The target is a jacalin-type lectin domain-containing protein from Aspergillaceae.

Target sequence, possibly one domain of the protein: MPQVEDGPYGGFGGSYYNAENGQRKIKRIDAWGRSWDGYDVVNGLQFTWDDGYQGPLVGHKNPNIYRPFEFDRDEIITSMTIRAGDNVGYVDGIEFDTNQNRHYEVGGKGGKANVLRGRLLGNGEWTRAEGRDPIHGAGEVLDNIKVFFNT

Starting minibinder: VRTEEERRAEALRWIHAVGAVLVLAFRRLLRRVKREGGRNAERAARIQAYLIRGFARRNALDERLHREGEITDKEIRWLKRMLPRLRRLARELQ

This is the structural model for those sequences.
């Protein structure tokens, strides 16, 4: 089945990454934030899928700002906001709400808000992120993200 | 022994180097435009368009290298030619 994709959001810098495990649902998110260039931003991201496979670290860890989240059984995303700058900007923030009335966020409130709802979230099962993560000069922050949902 | 992995690693090094200097040049352009308050706006727009095209081509090569494992020798030569040009541009924008 084709997936719904949204993005990319963020800048042109960094290096390509693709965090996927087939079309499996993401079970756990490990994310790290950071203060950078006067803004709170997303520093790193790492998924574990529902078969237990832990994917690659995207970006970098920052133990001082750590935001784990684990979906409960049958929990899906009902609204997601990705905040980002464009051109040589970064991913400033990721947040979402679930059908079990939980809220998750990492990063800050800078950048432009891109709100994903309804058909943009497919069936609410987040499966994959693709984008760009840091190299020279910005080696601590996530540059760019595109997100994918099952249908 | 020259292997596919050695060729891929070389291509990746050039892709990363070009990407870094594109970011540097773009940031310097933005600071210069702010400092000049609209003077030279036409030249700045041309440089910005040039840099955006550079990002687009460099990023496409990065993605294809990831997906397909290689890029052509012609494309590696393009990266090699672009790096000193972009370094020079970044210095001029300082």
């Amino acid at each position: 089945m084709p997936q719904v994709e949204d993005g990319p959001y963020g800048g042109f810098g960094g290096s390509y990454y693709n965090a996927e495990n087939g079309q499996r649902k993401i079970k756990r998110i490990d994310a790290w934030g950071r203060s950078w260039d006067g803004y709170d931003v997303v520093n790193g991201l790492q998924f574990t899928w529902d078969d237990g496979y832990q994917g690659p670290l995207v970006g970098h860890k920052n133990p001082n700002i750590y935001r784990p989240f684990e979906f409960d059984r049958d929990e899906i995303i009902t609204s997601m906001t990705i905040r980002a700058g464009d051109n040589v900007g970064y991913v400033d923030g990721i947040e979402f709400d679930t059908n079990q009335n939980r809220h998750y966020e990492v990063g800050g409130k800078g950048g432009k808000a891109n709100v994903l709802r309804g058909r943009l979230l497919g069936n609410g099962e987040w499966t994959r992120a693709e984008g760009r993560d840091p190299i020279h000069g910005a080696g601590e922050v996530l540059d760019n993200i595109k997100v994918f949902f099952n249908t | 022994v020259r292997t596919e992995e050695e060729r891929r690693a070389e291509a990746l090094r050039w892709i990363h180097a070009v990407g870094a200097v594109l970011v540097l040049a773009f940031r310097r352009l933005l600071r210069r435009v702010k400092r000049e308050g609209g003077r030279n706006a036409e030249r700045a727009a041309r440089i910005q368009a040039y840099l955006i095209r550079g990002f687009a081509r460099r990023n496409a090569l990065d993605e294809r290298l990831h997906r397909e494992g290689e890029i052509t020798d012609k494309e590696i030569r393009w990266l090699k030619r672009m790096l000193p040009r972009l370094r020079r541009l970044a210095r001029e924008l300082q």

All structures and binding outcomes here were predicted by a model, and none was measured in an experiment.

The first mutant, D62A+E63M, was predicted to bind far worse than the starting design. On the binder's second helix, D62 had hydrogen-bonded to the backbone of target Y16 and formed a salt bridge with target R132, while E63 had rested against Y16. Alanine can make neither polar interaction, which may explain the loss, but the model could not place the mutant reliably and the edits were not tested separately.

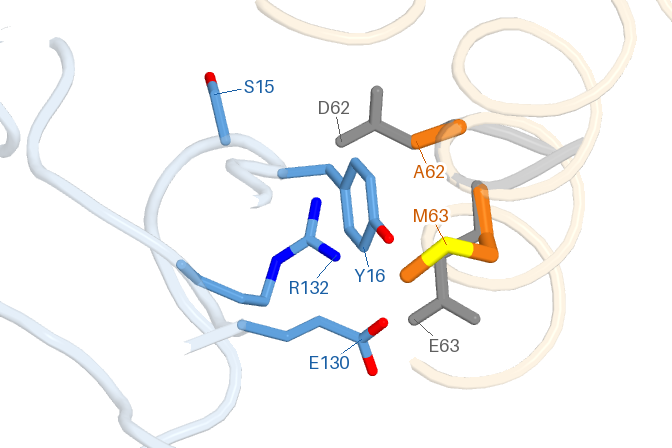
D62A+E63M overlaid on the earlier pose, with old side chains in gray, new ones in orange, and target S15, Y16, E130 and R132 in blue. The close-ups each come from a single predicted structure, whose polar contacts are dashed; the text goes by what most predictions agree on, which may be fewer bonds.

R27Y+N59T was less likely to bind than the start, by the model. Binder R27, on the first helix, had hydrogen-bonded to target Y90. Binder N59, on the second, had bonded to the backbone of target F12 and leaned on R132. The mutant's pose was uncertain, but a rigid tyrosine and a shorter, branched threonine plausibly could not put their polar groups in the same places.

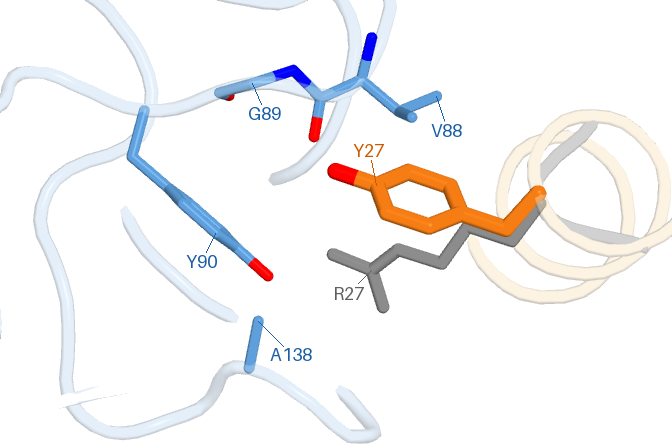
R27Y superimposed on the earlier pose, near target V88, G89, Y90 and A138.

With F55V+D62S, predicted binding fell far below that of the start, and no dependable pose emerged. The ring of binder F55, on the second helix, had lain against target loop residues F12 and V88. Valine offers much less hydrophobic surface, and serine lacks the charge and reach that D62 had brought to target Y16 and R132, so either edit could have hurt.

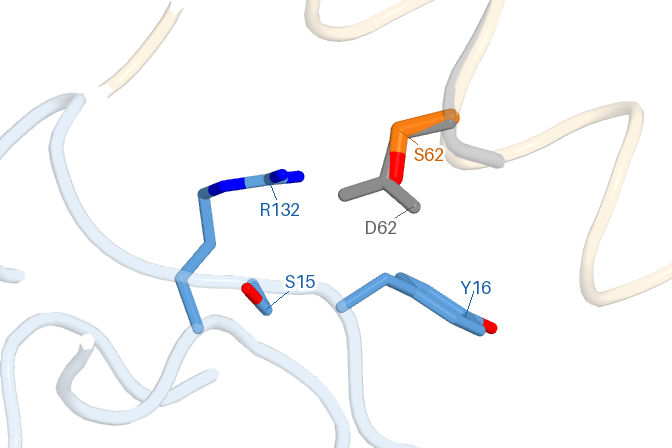
D62S laid onto the earlier pose, beside target S15, Y16 and R132.

F26S+F55L was also far less likely to bind than the start, by the model. Binder F26, on the first helix, had covered target N87 and V88, so this mutant removed aromatic packing on V88 from both helices. Its placement was unreliable, though a small polar serine would be expected to cover that loop poorly.

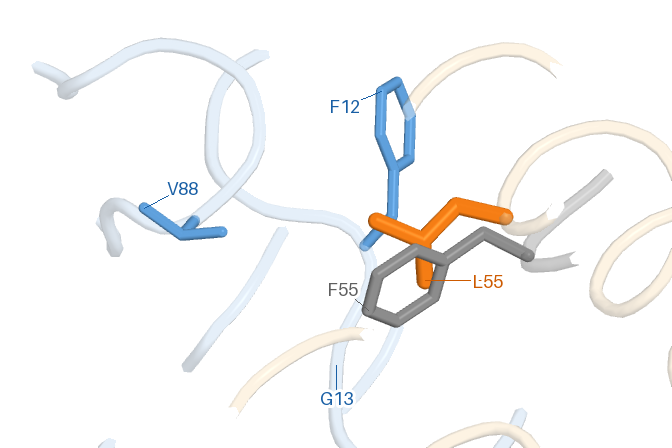
F55L with target F12, G13 and V88.

F55L+E63D was predicted to bind worse than the start, which remained the running best. The edits shrank side chains that had touched target F12 and V88 (binder F55) and target Y16 (binder E63), and again the model settled on no clear arrangement. Since F55L appeared in both this mutant and the previous one, the milder loss here suggests that E63D cost less than F26S.

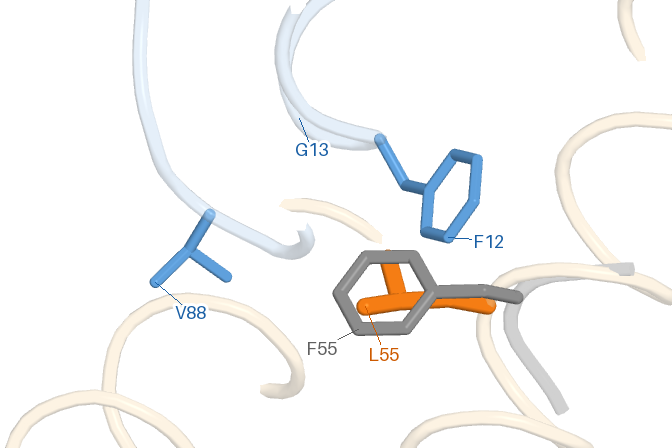
The F55L edit beside target F12, G13 and V88.

F26M+D62E left predicted binding about unchanged. Binder M26 still lay against target V88, though no longer N87. Binder E62 kept the hydrogen bond to the target Y16 backbone and the salt bridge with R132, and added packing on S15 and Y16. A flexible hydrophobic chain and a longer acid apparently preserved the chemistry that mattered, although a gain at one site could have hidden a loss at the other. Neither edit was carried forward.

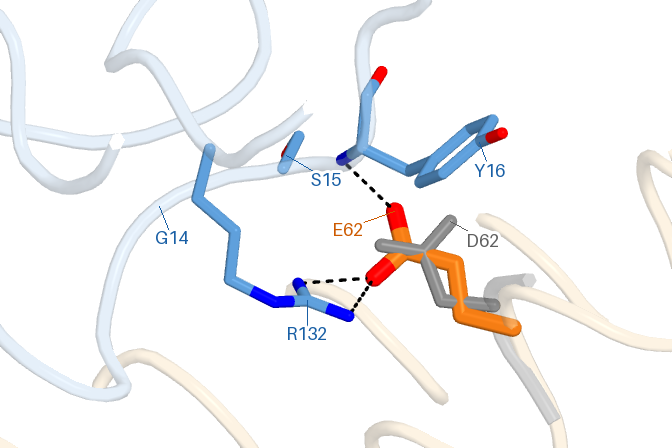
D62E among target G14, S15, Y16 and R132.

H16N+A20L was predicted to bind better than the start and became the running best. On the binder's first helix, N16 gave up the histidine's hydrogen bond to target S15 and settled against I135 instead. Binder A20 had only grazed target I135, whereas L20 packed against both I135 and A138. Fuller coverage of this hydrophobic loop patch is a likely reason for the gain, though the credit belongs to the pair.

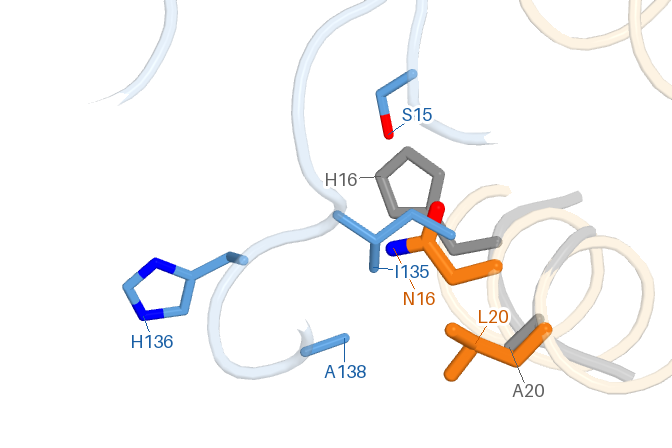
H16N+A20L with target S15, I135, H136 and A138.

F55S+D62P made the new running best far less likely to bind, by the model, which found no convincing pose. Serine removed the ring that had met target F12 and V88, and proline removed the carboxylate that had engaged target Y16 and R132. Proline also lacks the backbone NH that a helix uses for hydrogen bonding, so it may have distorted the binder's second helix.

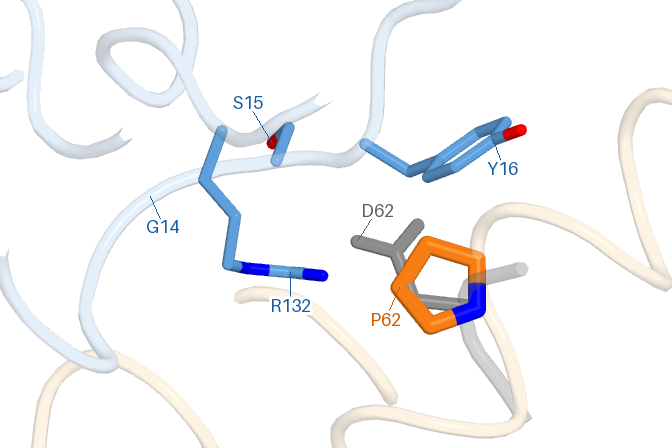
D62P overlaid on the earlier pose, near target G14, S15, Y16 and R132.

W14Y+E63R improved predicted binding and joined H16N+A20L in the running best. Binder position 14 had no consistent target contact with either side chain. Binder R63 kept the packing on target Y16 and formed a salt bridge with E130, on a target strand, despite lying near the positive R128. Elsewhere, binder R67 gained packing on target Y16 and a salt bridge with E20. Target R132 lost its salt bridge to binder D62, but also its like-charge proximity to binder R58. Reversing the charge near E130 looks like the main benefit, but an indirect effect of W14Y cannot be excluded.

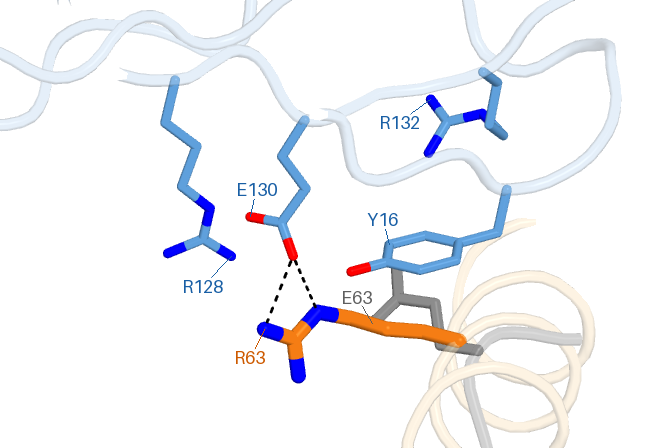
E63R with target Y16, R128, E130 and R132.

L20F+F26Y was predicted to bind far worse than this running best. Although larger than leucine, binder F20 only brushed target I135 and no longer packed on A138. Binder Y26 still met target N87 and V88, yet binder V23 and F55 both lost their packing on V88. The bulkier side chains may have shifted how the helices sat, loosening contacts beyond the edited positions.

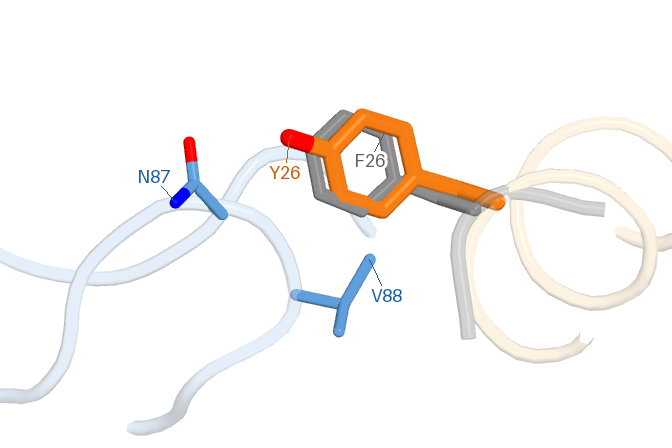
F26Y next to target N87 and V88.

By the model, L20Y+N59W was far less likely to bind than the running best. Large aromatics replaced the leucine that had fitted against target I135 and A138 and the asparagine that had bonded to the target F12 backbone. Such a bond requires a close approach, probably leaving little room for tryptophan, but there was no trustworthy pose to confirm that.

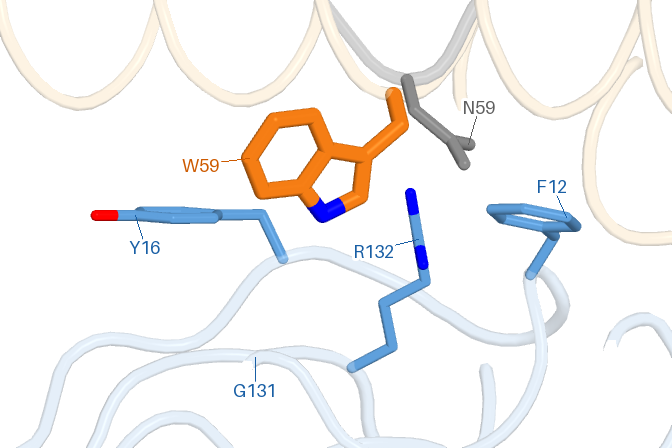
N59W among target F12, Y16, G131 and R132.

For V23I+F26G, predicted binding was again far worse, and the binder's position was unresolved. Binder V23 and F26, about a turn apart on the first helix, had both rested on target V88, with F26 also reaching N87. Isoleucine adds only one carbon, whereas glycine removes the whole side chain and tends to destabilize helices. That makes F26G the likelier cause, though it was not tested alone.

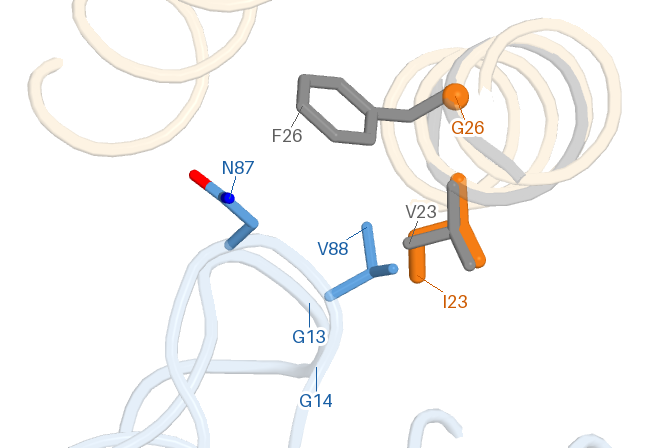
V23I+F26G superimposed on the earlier pose, with target G13, G14, N87 and V88.

L20W+R63H was predicted to bind far worse than the running best. Binder W20 still packed on target I135 and A138, and binder H63 on target Y16, but the salt bridge to target E130 was gone, as was the proximity of like charges at R128. Histidine is shorter than arginine and mostly neutral, so losing that bridge is a reasonable explanation. Any cost of tryptophan's bulk did not show in the contacts.

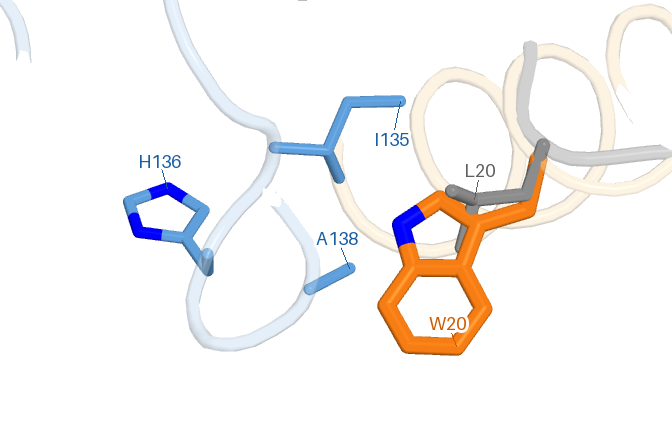
L20W beside target I135, H136 and A138.

L20A+F26L sharply lowered the modelled likelihood of binding. Back at alanine, binder position 20 scarcely reached target I135. Binder L26 retained contact with target N87 and V88, but binder F55 came away from V88. The result fits the idea that L20 supplied useful packing, although the smaller residue at 26 may have contributed too.

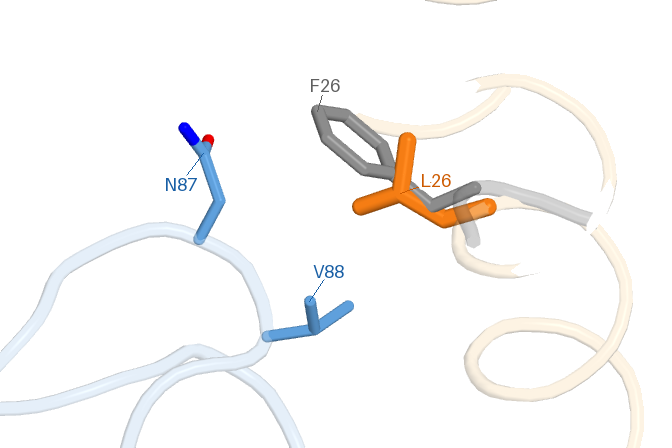
F26L with target N87 and V88.

The L20F+V23Y mutant was far less likely to bind than the running best, by the model. Binder F20 again made only glancing contact with target I135, while binder Y23 stayed against target V88 as valine had. The visible loss was thus at I135 and A138, where a flat ring seemed to fit less well than branched leucine. Whether tyrosine added a penalty was unclear.

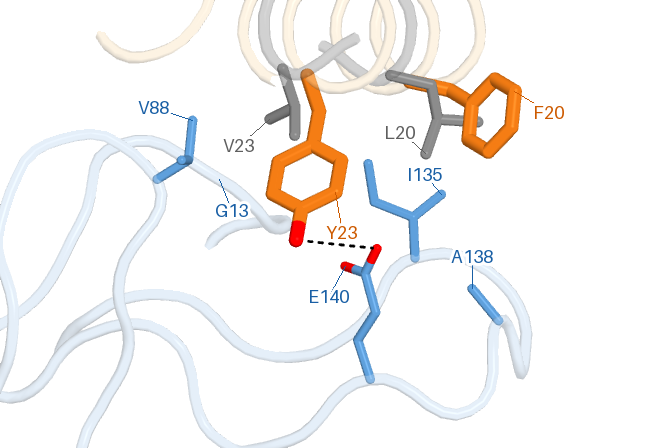
L20F+V23Y with target G13, V88, I135, A138 and E140.

V23H+F55V gave far worse predicted binding, with no well-defined complex. Both binder positions had packed on target V88, and F55 on target F12 as well. Introducing a polar ring from one helix while shortening the side chain on the other probably broke up this hydrophobic cluster.

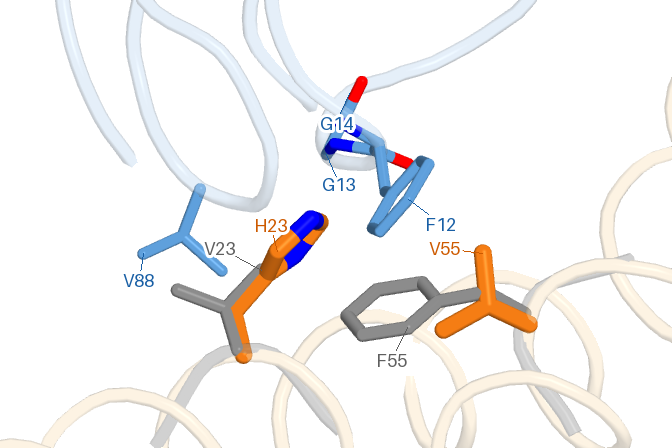
V23H+F55V laid onto the earlier pose, near target F12, G13, G14 and V88.

L20F+F26V was predicted to bind far worse than the running best, and the model could not position it with confidence. Phenylalanine at binder position 20 had already covered target I135 and A138 poorly in other mutants. Valine at 26 is short and less suited to a helix, and may have failed to reach target N87 and V88.

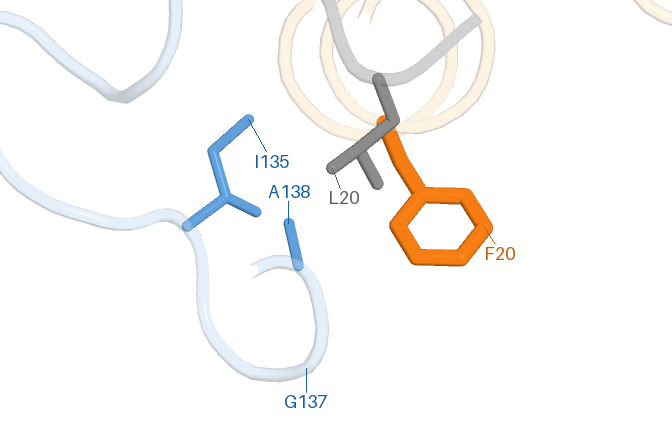
L20F with target I135, G137 and A138.

The best design overall was therefore W14Y+H16N+A20L+E63R, which had a confidently modelled interface and was predicted to bind far better than the start.

Final sequence: VRTEEERRAEALRYINAVGLVLVLAFRRLLRRVKREGGRNAERAARIQAYLIRGFARRNALDRRLHREGEITDKEIRWLKRMLPRLRRLARELQ

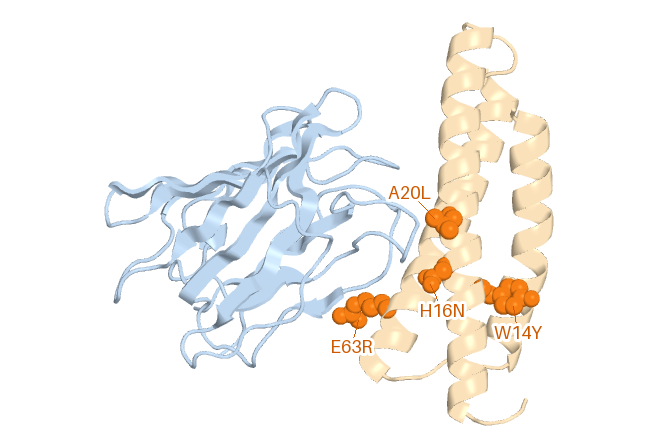
The whole final complex, with the target in pale blue, the binder in pale orange and the side chains that differ from the start as orange spheres.

The predictions favor a binder that covers the target's hydrophobic loop residues with well-sized side chains. That means leucine at binder position 20 against target I135 and A138, with binder N16 alongside. It also means binder V23, F26 and F55 around target V88, with F55 reaching target F12. Methionine at 26 was tolerated when paired with D62E.

Around that packing, the predictions favor hydrogen bonds from binder R27 to target Y90 and the V88 backbone, and from binder R58, N59 and an acid at 62 to the backbones of target G14, F12 and Y16, respectively. Binder R63, H66 and R67 gathered around target Y16, with R63 pairing with target E130 and R67 with target E20, so long, positive side chains appear to suit that end of the helix.

The edits to avoid are inferred from pairs, so none is individually proven costly. On the binder, the predictions disfavor alanine or aromatics at 20, polar rings at 23, tyrosine or small residues at 26, smaller replacements for F55, loss of the acid at 62, and trading away R27, N59 or R63.